Minibinder design against a Clostridium YhcH/YjgK/YiaL family protein

Target, the YhcH/YjgK/YiaL family protein or one domain of it: MILDEFKNISRYTPIVKNLENALDFINASGKLSVGRYEFDGGFLMVQDGITNPIEECDFETHIQYIDVQYVLEGSEILVWADKNDLKCTTQYDEKKDAAFYEGKGTIMEAKAGMIYIMFPRDAHKACCHVDMPKRYKKYVIKLPV

Starting minibinder, 69 residues: RREEAFEALVAFRRASPSERRRAARRLLRALRALLPDLDDGRAFIFYSPSQVRYYQRLMRRLERIIAAQ

The site consisted mostly of target strands and loops. Binder helix 1 lay against target D48, I50 and the stretch from D131 to R135, while helix 3 met target V34 to R36, Q47 and K96. Helix 4 faced target N52, P53 and the acidic E56, D58 and E60, and also reached F100, C127 and Y136. All structures here were computed, and each outcome reflects a prediction about the interface rather than a measured affinity.

Mutant 1. F44H, in helix 3, was computed to be about neutral relative to the starting design. The phenylalanine had rested against target K96, whereas histidine only grazed target R36, M45 and Q47. Binder R2 also lost its hydrogen bond to the target D48 backbone. Neither lost contact seemed essential, and F44 was retained.

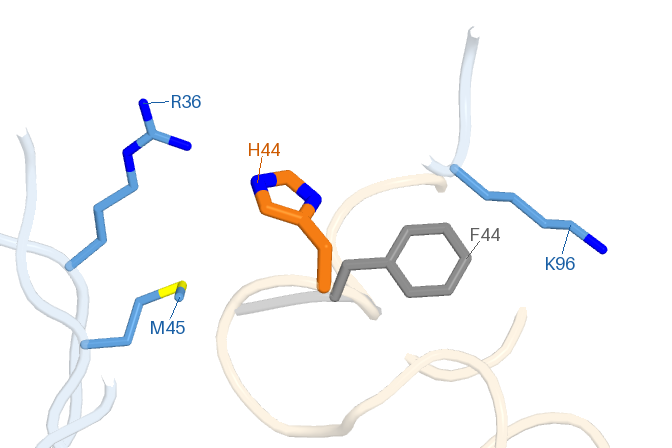
F44H is shown with the old side chain in gray, the new one in orange, and target R36, M45 and K96 in blue. Here and below, any dashes link polar atoms that lie close in one sampled model; the text goes by what most predictions agree on, which may be fewer bonds.

Mutant 2. The calculation was essentially indifferent to E3R in helix 1. Glutamate had formed a salt bridge with target R135, and arginine made little contact there. Reversing a paired charge is often costly, so this bridge probably contributed little. The working design kept E3.

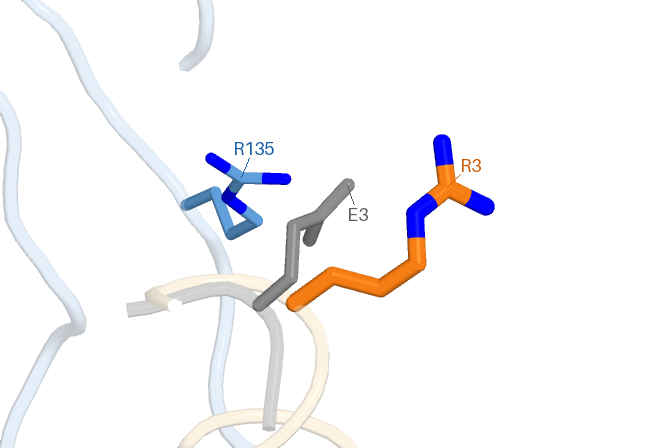
E3R is shown with target R135.

Mutant 3. E3L also came out about level and was set aside. Leucine could not form the salt bridge and only brushed target R135. With acidic, basic and nonpolar side chains faring alike, binder position 3 appeared permissive.

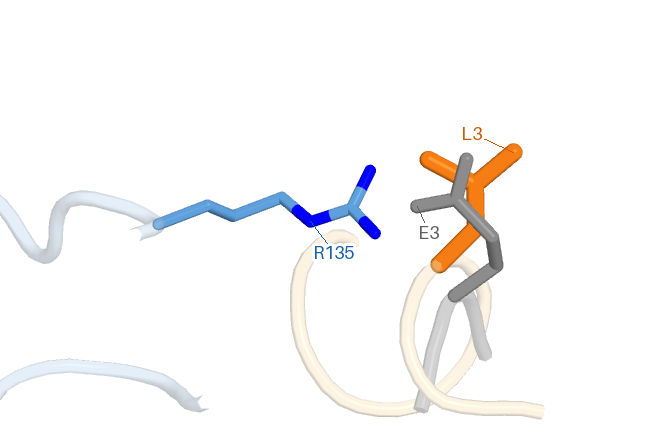
E3L is shown beside target R135.

Mutant 4. L9T, in helix 1, was computed to be favorable and entered the working design. Leucine had packed against target I50 and P133; the shorter threonine kept only P133. Elsewhere, binder Y55 gained contact with target N52, and binder R14 lost contact with target M132. A smaller side chain may have let the helices settle differently, but the contacts gave no clear reason for the gain.

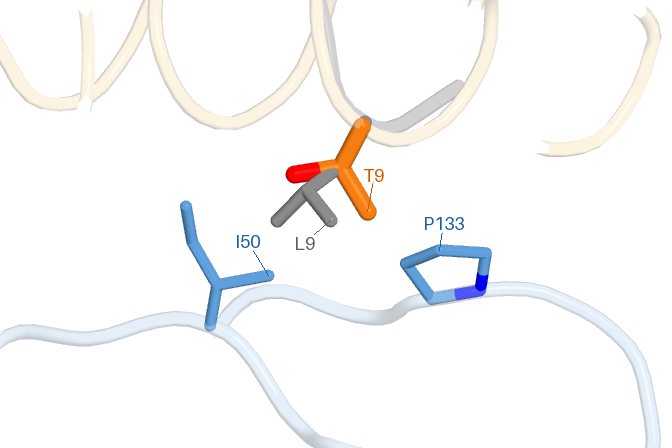
L9T is shown with target I50 and P133.

Mutant 5. Q51H, in helix 4, was disfavored by the calculation. Glutamine had lain against target C127 and hydrogen-bonded to target Y136. Histidine kept the C127 contact but bonded to and packed against target N52 instead, while binder P49 gained contact with target H62. These additions apparently did not replace the bond to Y136, and Q51 stayed.

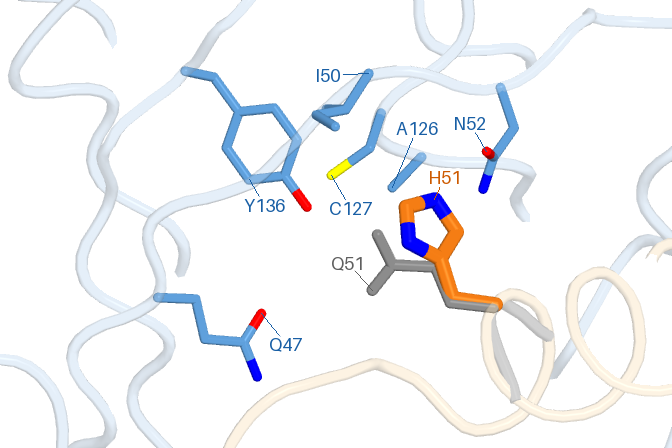
Q51H is shown among target residues including N52, C127 and Y136.

Mutant 6. F46Y, in helix 3, made no appreciable computed difference and was not adopted. Both rings packed against target V34. The added hydroxyl found no partner on the target, suggesting that the shared aromatic ring supplied the useful contact.

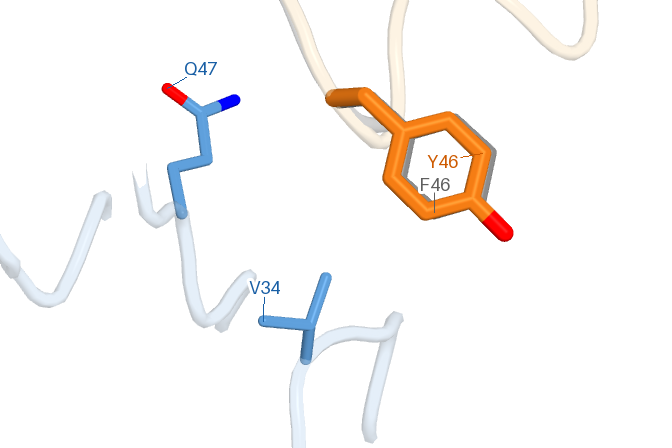
F46Y is shown with target V34 and Q47.

Mutant 7. R2Y, in helix 1, was neither favored nor disfavored. Like arginine, tyrosine packed against target D48 and hydrogen-bonded to its backbone. It added a bond to the D48 side chain and contact with target G49 and I50, while binder R13 lost its packing against target M132. The broader local contact brought no net predicted benefit, so R2 remained.

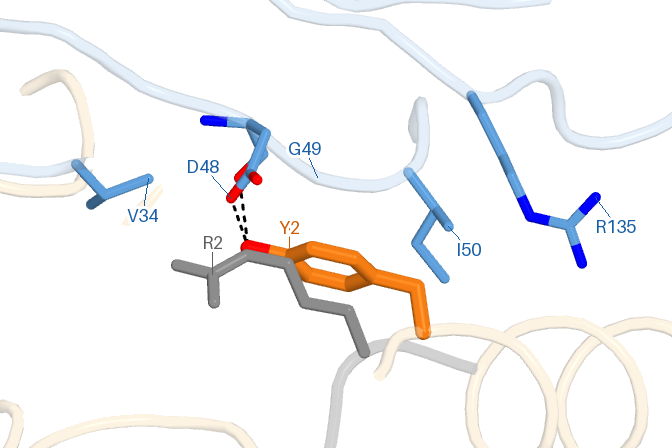
R2Y is shown near target residues including D48, G49 and I50.

Mutant 8. Q51M was computed to be unfavorable and was dropped. Methionine is similar to glutamine in length but lacks its amide, and it made only marginal contact with target Q47, C127 and Y136. Binder I45 lost its backbone bond to target Q47 and its contact with G35, and binder F6 left target K134. Binder R2 gained contacts, including a salt bridge to target E73. Both replacements at position 51 had lost the bond to target Y136, making that a plausible common cause.

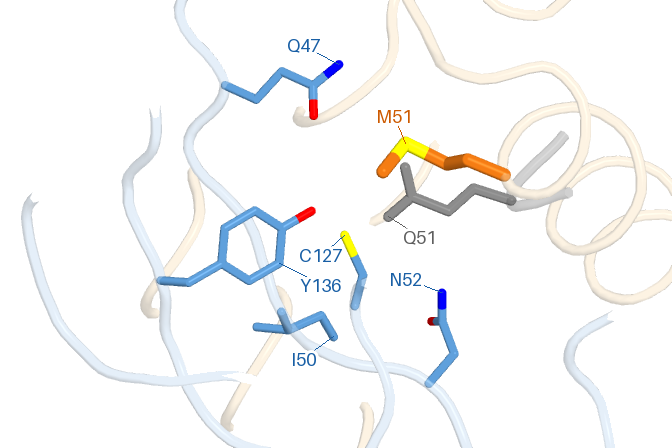
Q51M is shown among target residues including Q47, C127 and Y136.

Mutant 9. The calculation strongly disfavored S50K in helix 4. Serine had hydrogen-bonded to the target D58 backbone and to E60, with its own backbone also bonding to E60. Lysine replaced these bonds with packing against target E60, F100 and A126. Among other shifts, binder I45 lost target R36 and its backbone bond to Q47. Although a positive charge might seem suited to this acidic patch, lysine was probably too long for the close fit that serine allowed. S50 was kept.

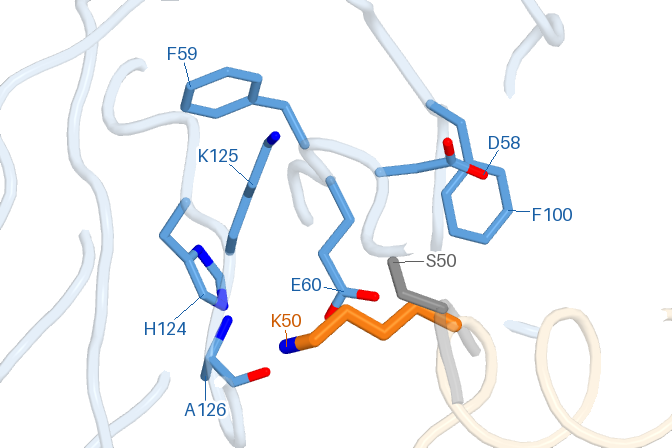
S50K is shown among target residues including D58, E60, F100 and A126.

Mutant 10. L34F, in helix 2, was favored by the calculation and joined L9T in the working design. Leucine had made no consistent target contact, and phenylalanine only skimmed target D48 and G49. Binder R2 gained packing against target G49 and I50 but also approached the like-charged target R135, and binder Y55 lost its packing against target N52. The larger ring may have acted indirectly, by repositioning nearby binder side chains.

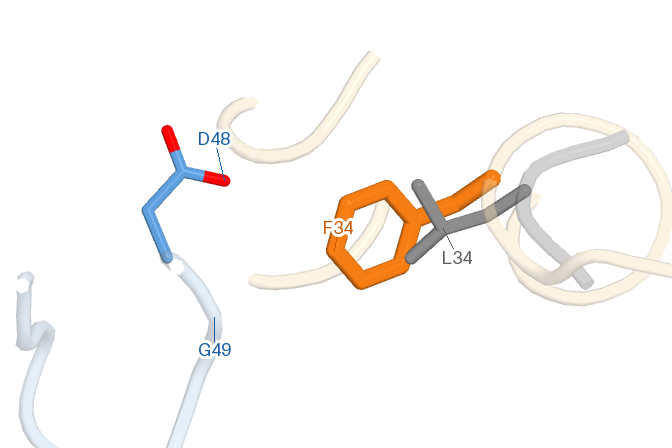
L34F is shown with target D48 and G49.

Mutant 11. Y54K, in helix 4, was computed to be strongly unfavorable and was discarded. The tyrosine ring had covered target N52, P53 and E56. Lysine kept N52 but turned toward target C57 and hydrogen-bonded to the target A126 backbone. Binder I45 again lost target R36 and Q47, and binder S48 lost a bond to target E60, though a few contacts formed elsewhere. A narrow, flexible chain probably could not replace the ring's broad packing surface.

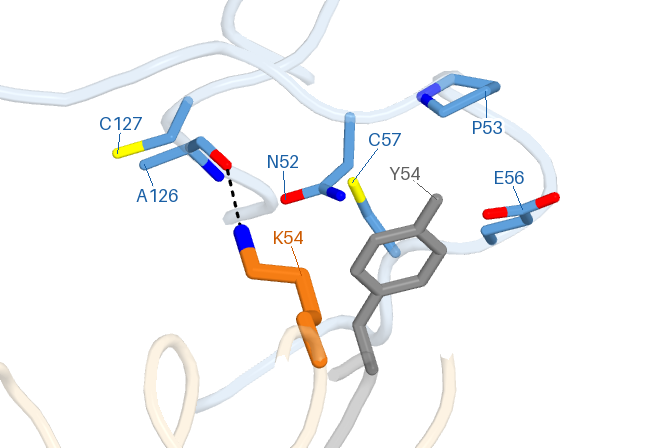
Y54K is shown among target residues including N52, P53, E56, C57 and A126.

Mutant 12. Y47F, in the loop between helices 3 and 4, was computed to be favorable and was carried forward. Tyrosine had lightly touched target Q47, D48 and Y136, and phenylalanine retained only the faint Q47 and Y136 contacts. Hydrogen bonds from the binder F46 backbone to target Q47 and from binder S48 to target E60 disappeared. Removing a poorly satisfied hydroxyl could have helped, but the contacts themselves did not account for the result.

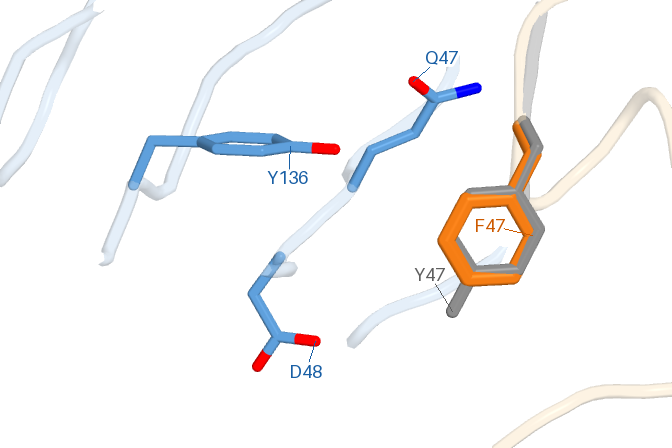
Y47F is shown with target Q47, D48 and Y136.

Mutant 13. Y55D, in helix 4, was heavily disfavored by the calculation, so Y55 stayed. Tyrosine had hydrogen-bonded to target N52, which the short aspartate hardly reached. Binder R2 gained a salt bridge to target D48. Besides losing the bond and the ring, the change added negative charge to a helix facing acidic target residues, and any of these could have contributed.

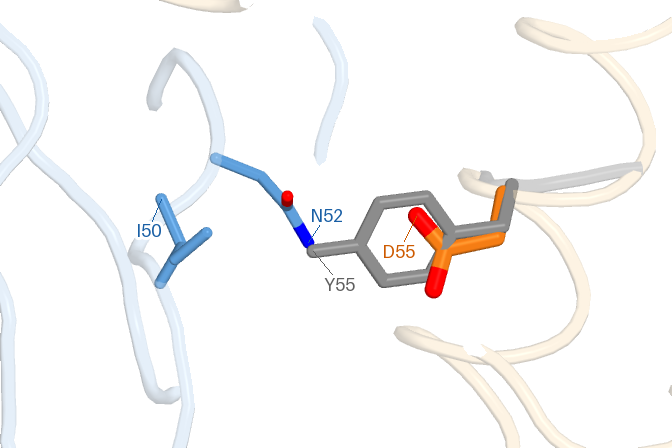
Y55D is shown with target I50 and N52.

Mutant 14. R13K, in helix 1, left the prediction about where it was. Lysine preserved arginine's hydrogen bond to the target D131 backbone and its packing against target M132, but not its salt bridge to D131. The bridge therefore seemed dispensable. The working design retained R13.

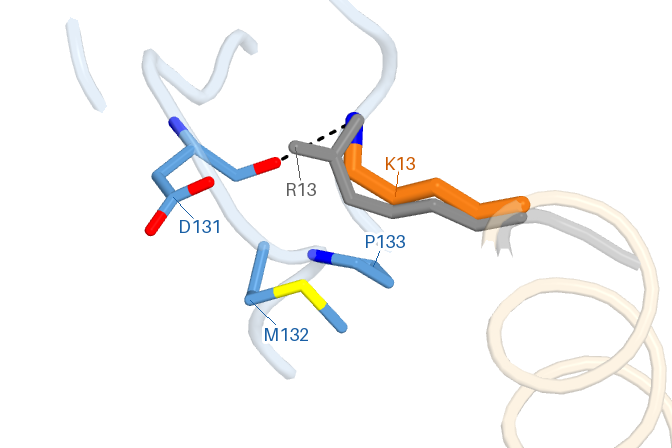
R13K is shown with target D131, M132 and P133.

Mutant 15. F46Y, now made alongside L9T, L34F and Y47F, was again computed to be neutral. Tyrosine rested against target V34 just as phenylalanine had, so the intervening changes had evidently created no use for the hydroxyl. F46 was kept.

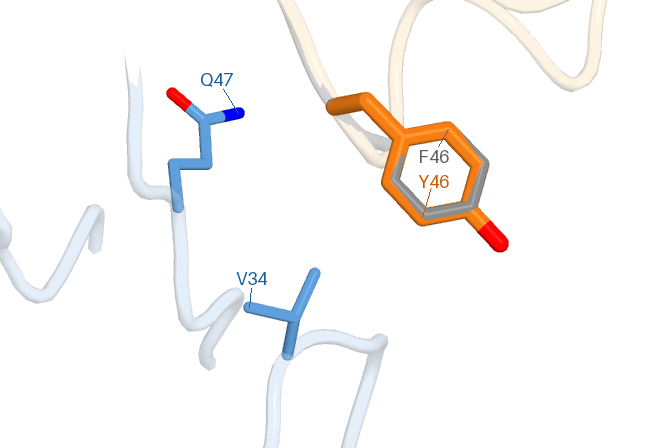
F46Y is shown alongside target V34 and Q47.

Mutant 16. The calculation showed no real preference for G41L in helix 3. Glycine had made no lasting target contact, whereas leucine packed against target K95. Contact with a flexible lysine probably added little, and the change was not taken up.

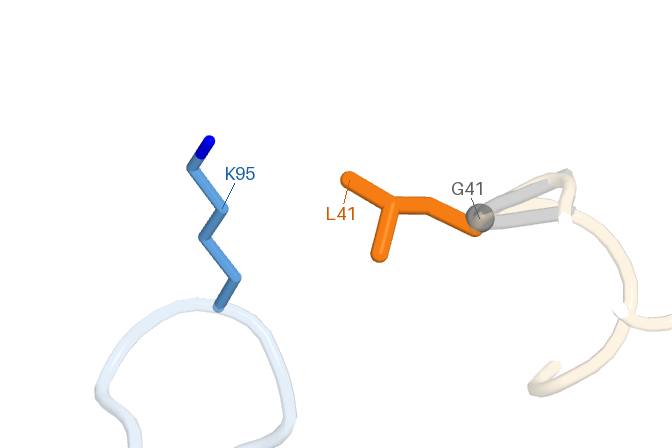
G41L is shown with target K95.

The best design overall was mutant 12, combining L9T, L34F and Y47F. The calculation strongly favored it over the starting design and predicted its interface with confidence.

Final minibinder: RREEAFEATVAFRRASPSERRRAARRLLRALRAFLPDLDDGRAFIFFSPSQVRYYQRLMRRLERIIAAQ

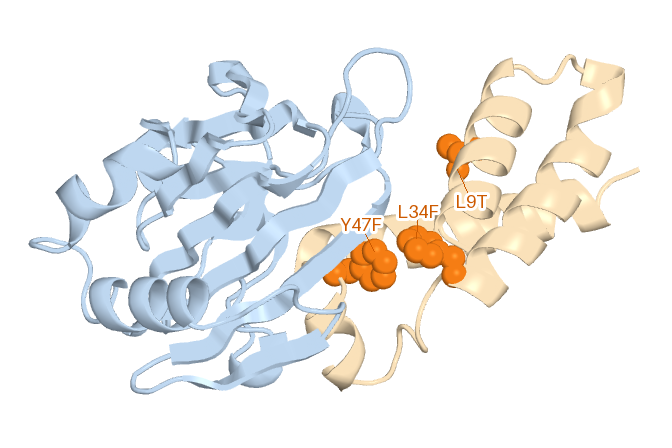
The whole final complex is shown with the target in pale blue, the binder in pale orange, and side chains that differ from the start as orange spheres.

Against this target, the predictions depended most clearly on binder helix 4. They favored a small hydrogen-bonding serine at position 50 against target D58 and E60, and a glutamine at 51 reaching target Y136. They also favored tyrosines at 54, covering target N52, P53 and E56, and at 55, bonding to N52. The changes to avoid were lysine at 50 or 54, aspartate at 55, and histidine or methionine at 51. Three of these also broke the backbone bond from binder I45 to target Q47, which may be worth protecting.

Other contacts persisted but were never tested directly. Binder F6 and V10 provided nonpolar packing along target M132 to R135, binder P49 lay against target A98 and F100, and binder R53 and R57 paired with target D58. Binder positions 2, 3, 13, 41, 44 and 46 tolerated the replacements tried, and neither extra contacts nor lost salt bridges there mattered much. The predicted gains came from positions with little direct contact: a smaller threonine at 9, and phenylalanine at 34 and 47. Overall, the predictions favored preserving the polar and aromatic fit of helix 4 while adjusting side-chain size and polarity around it.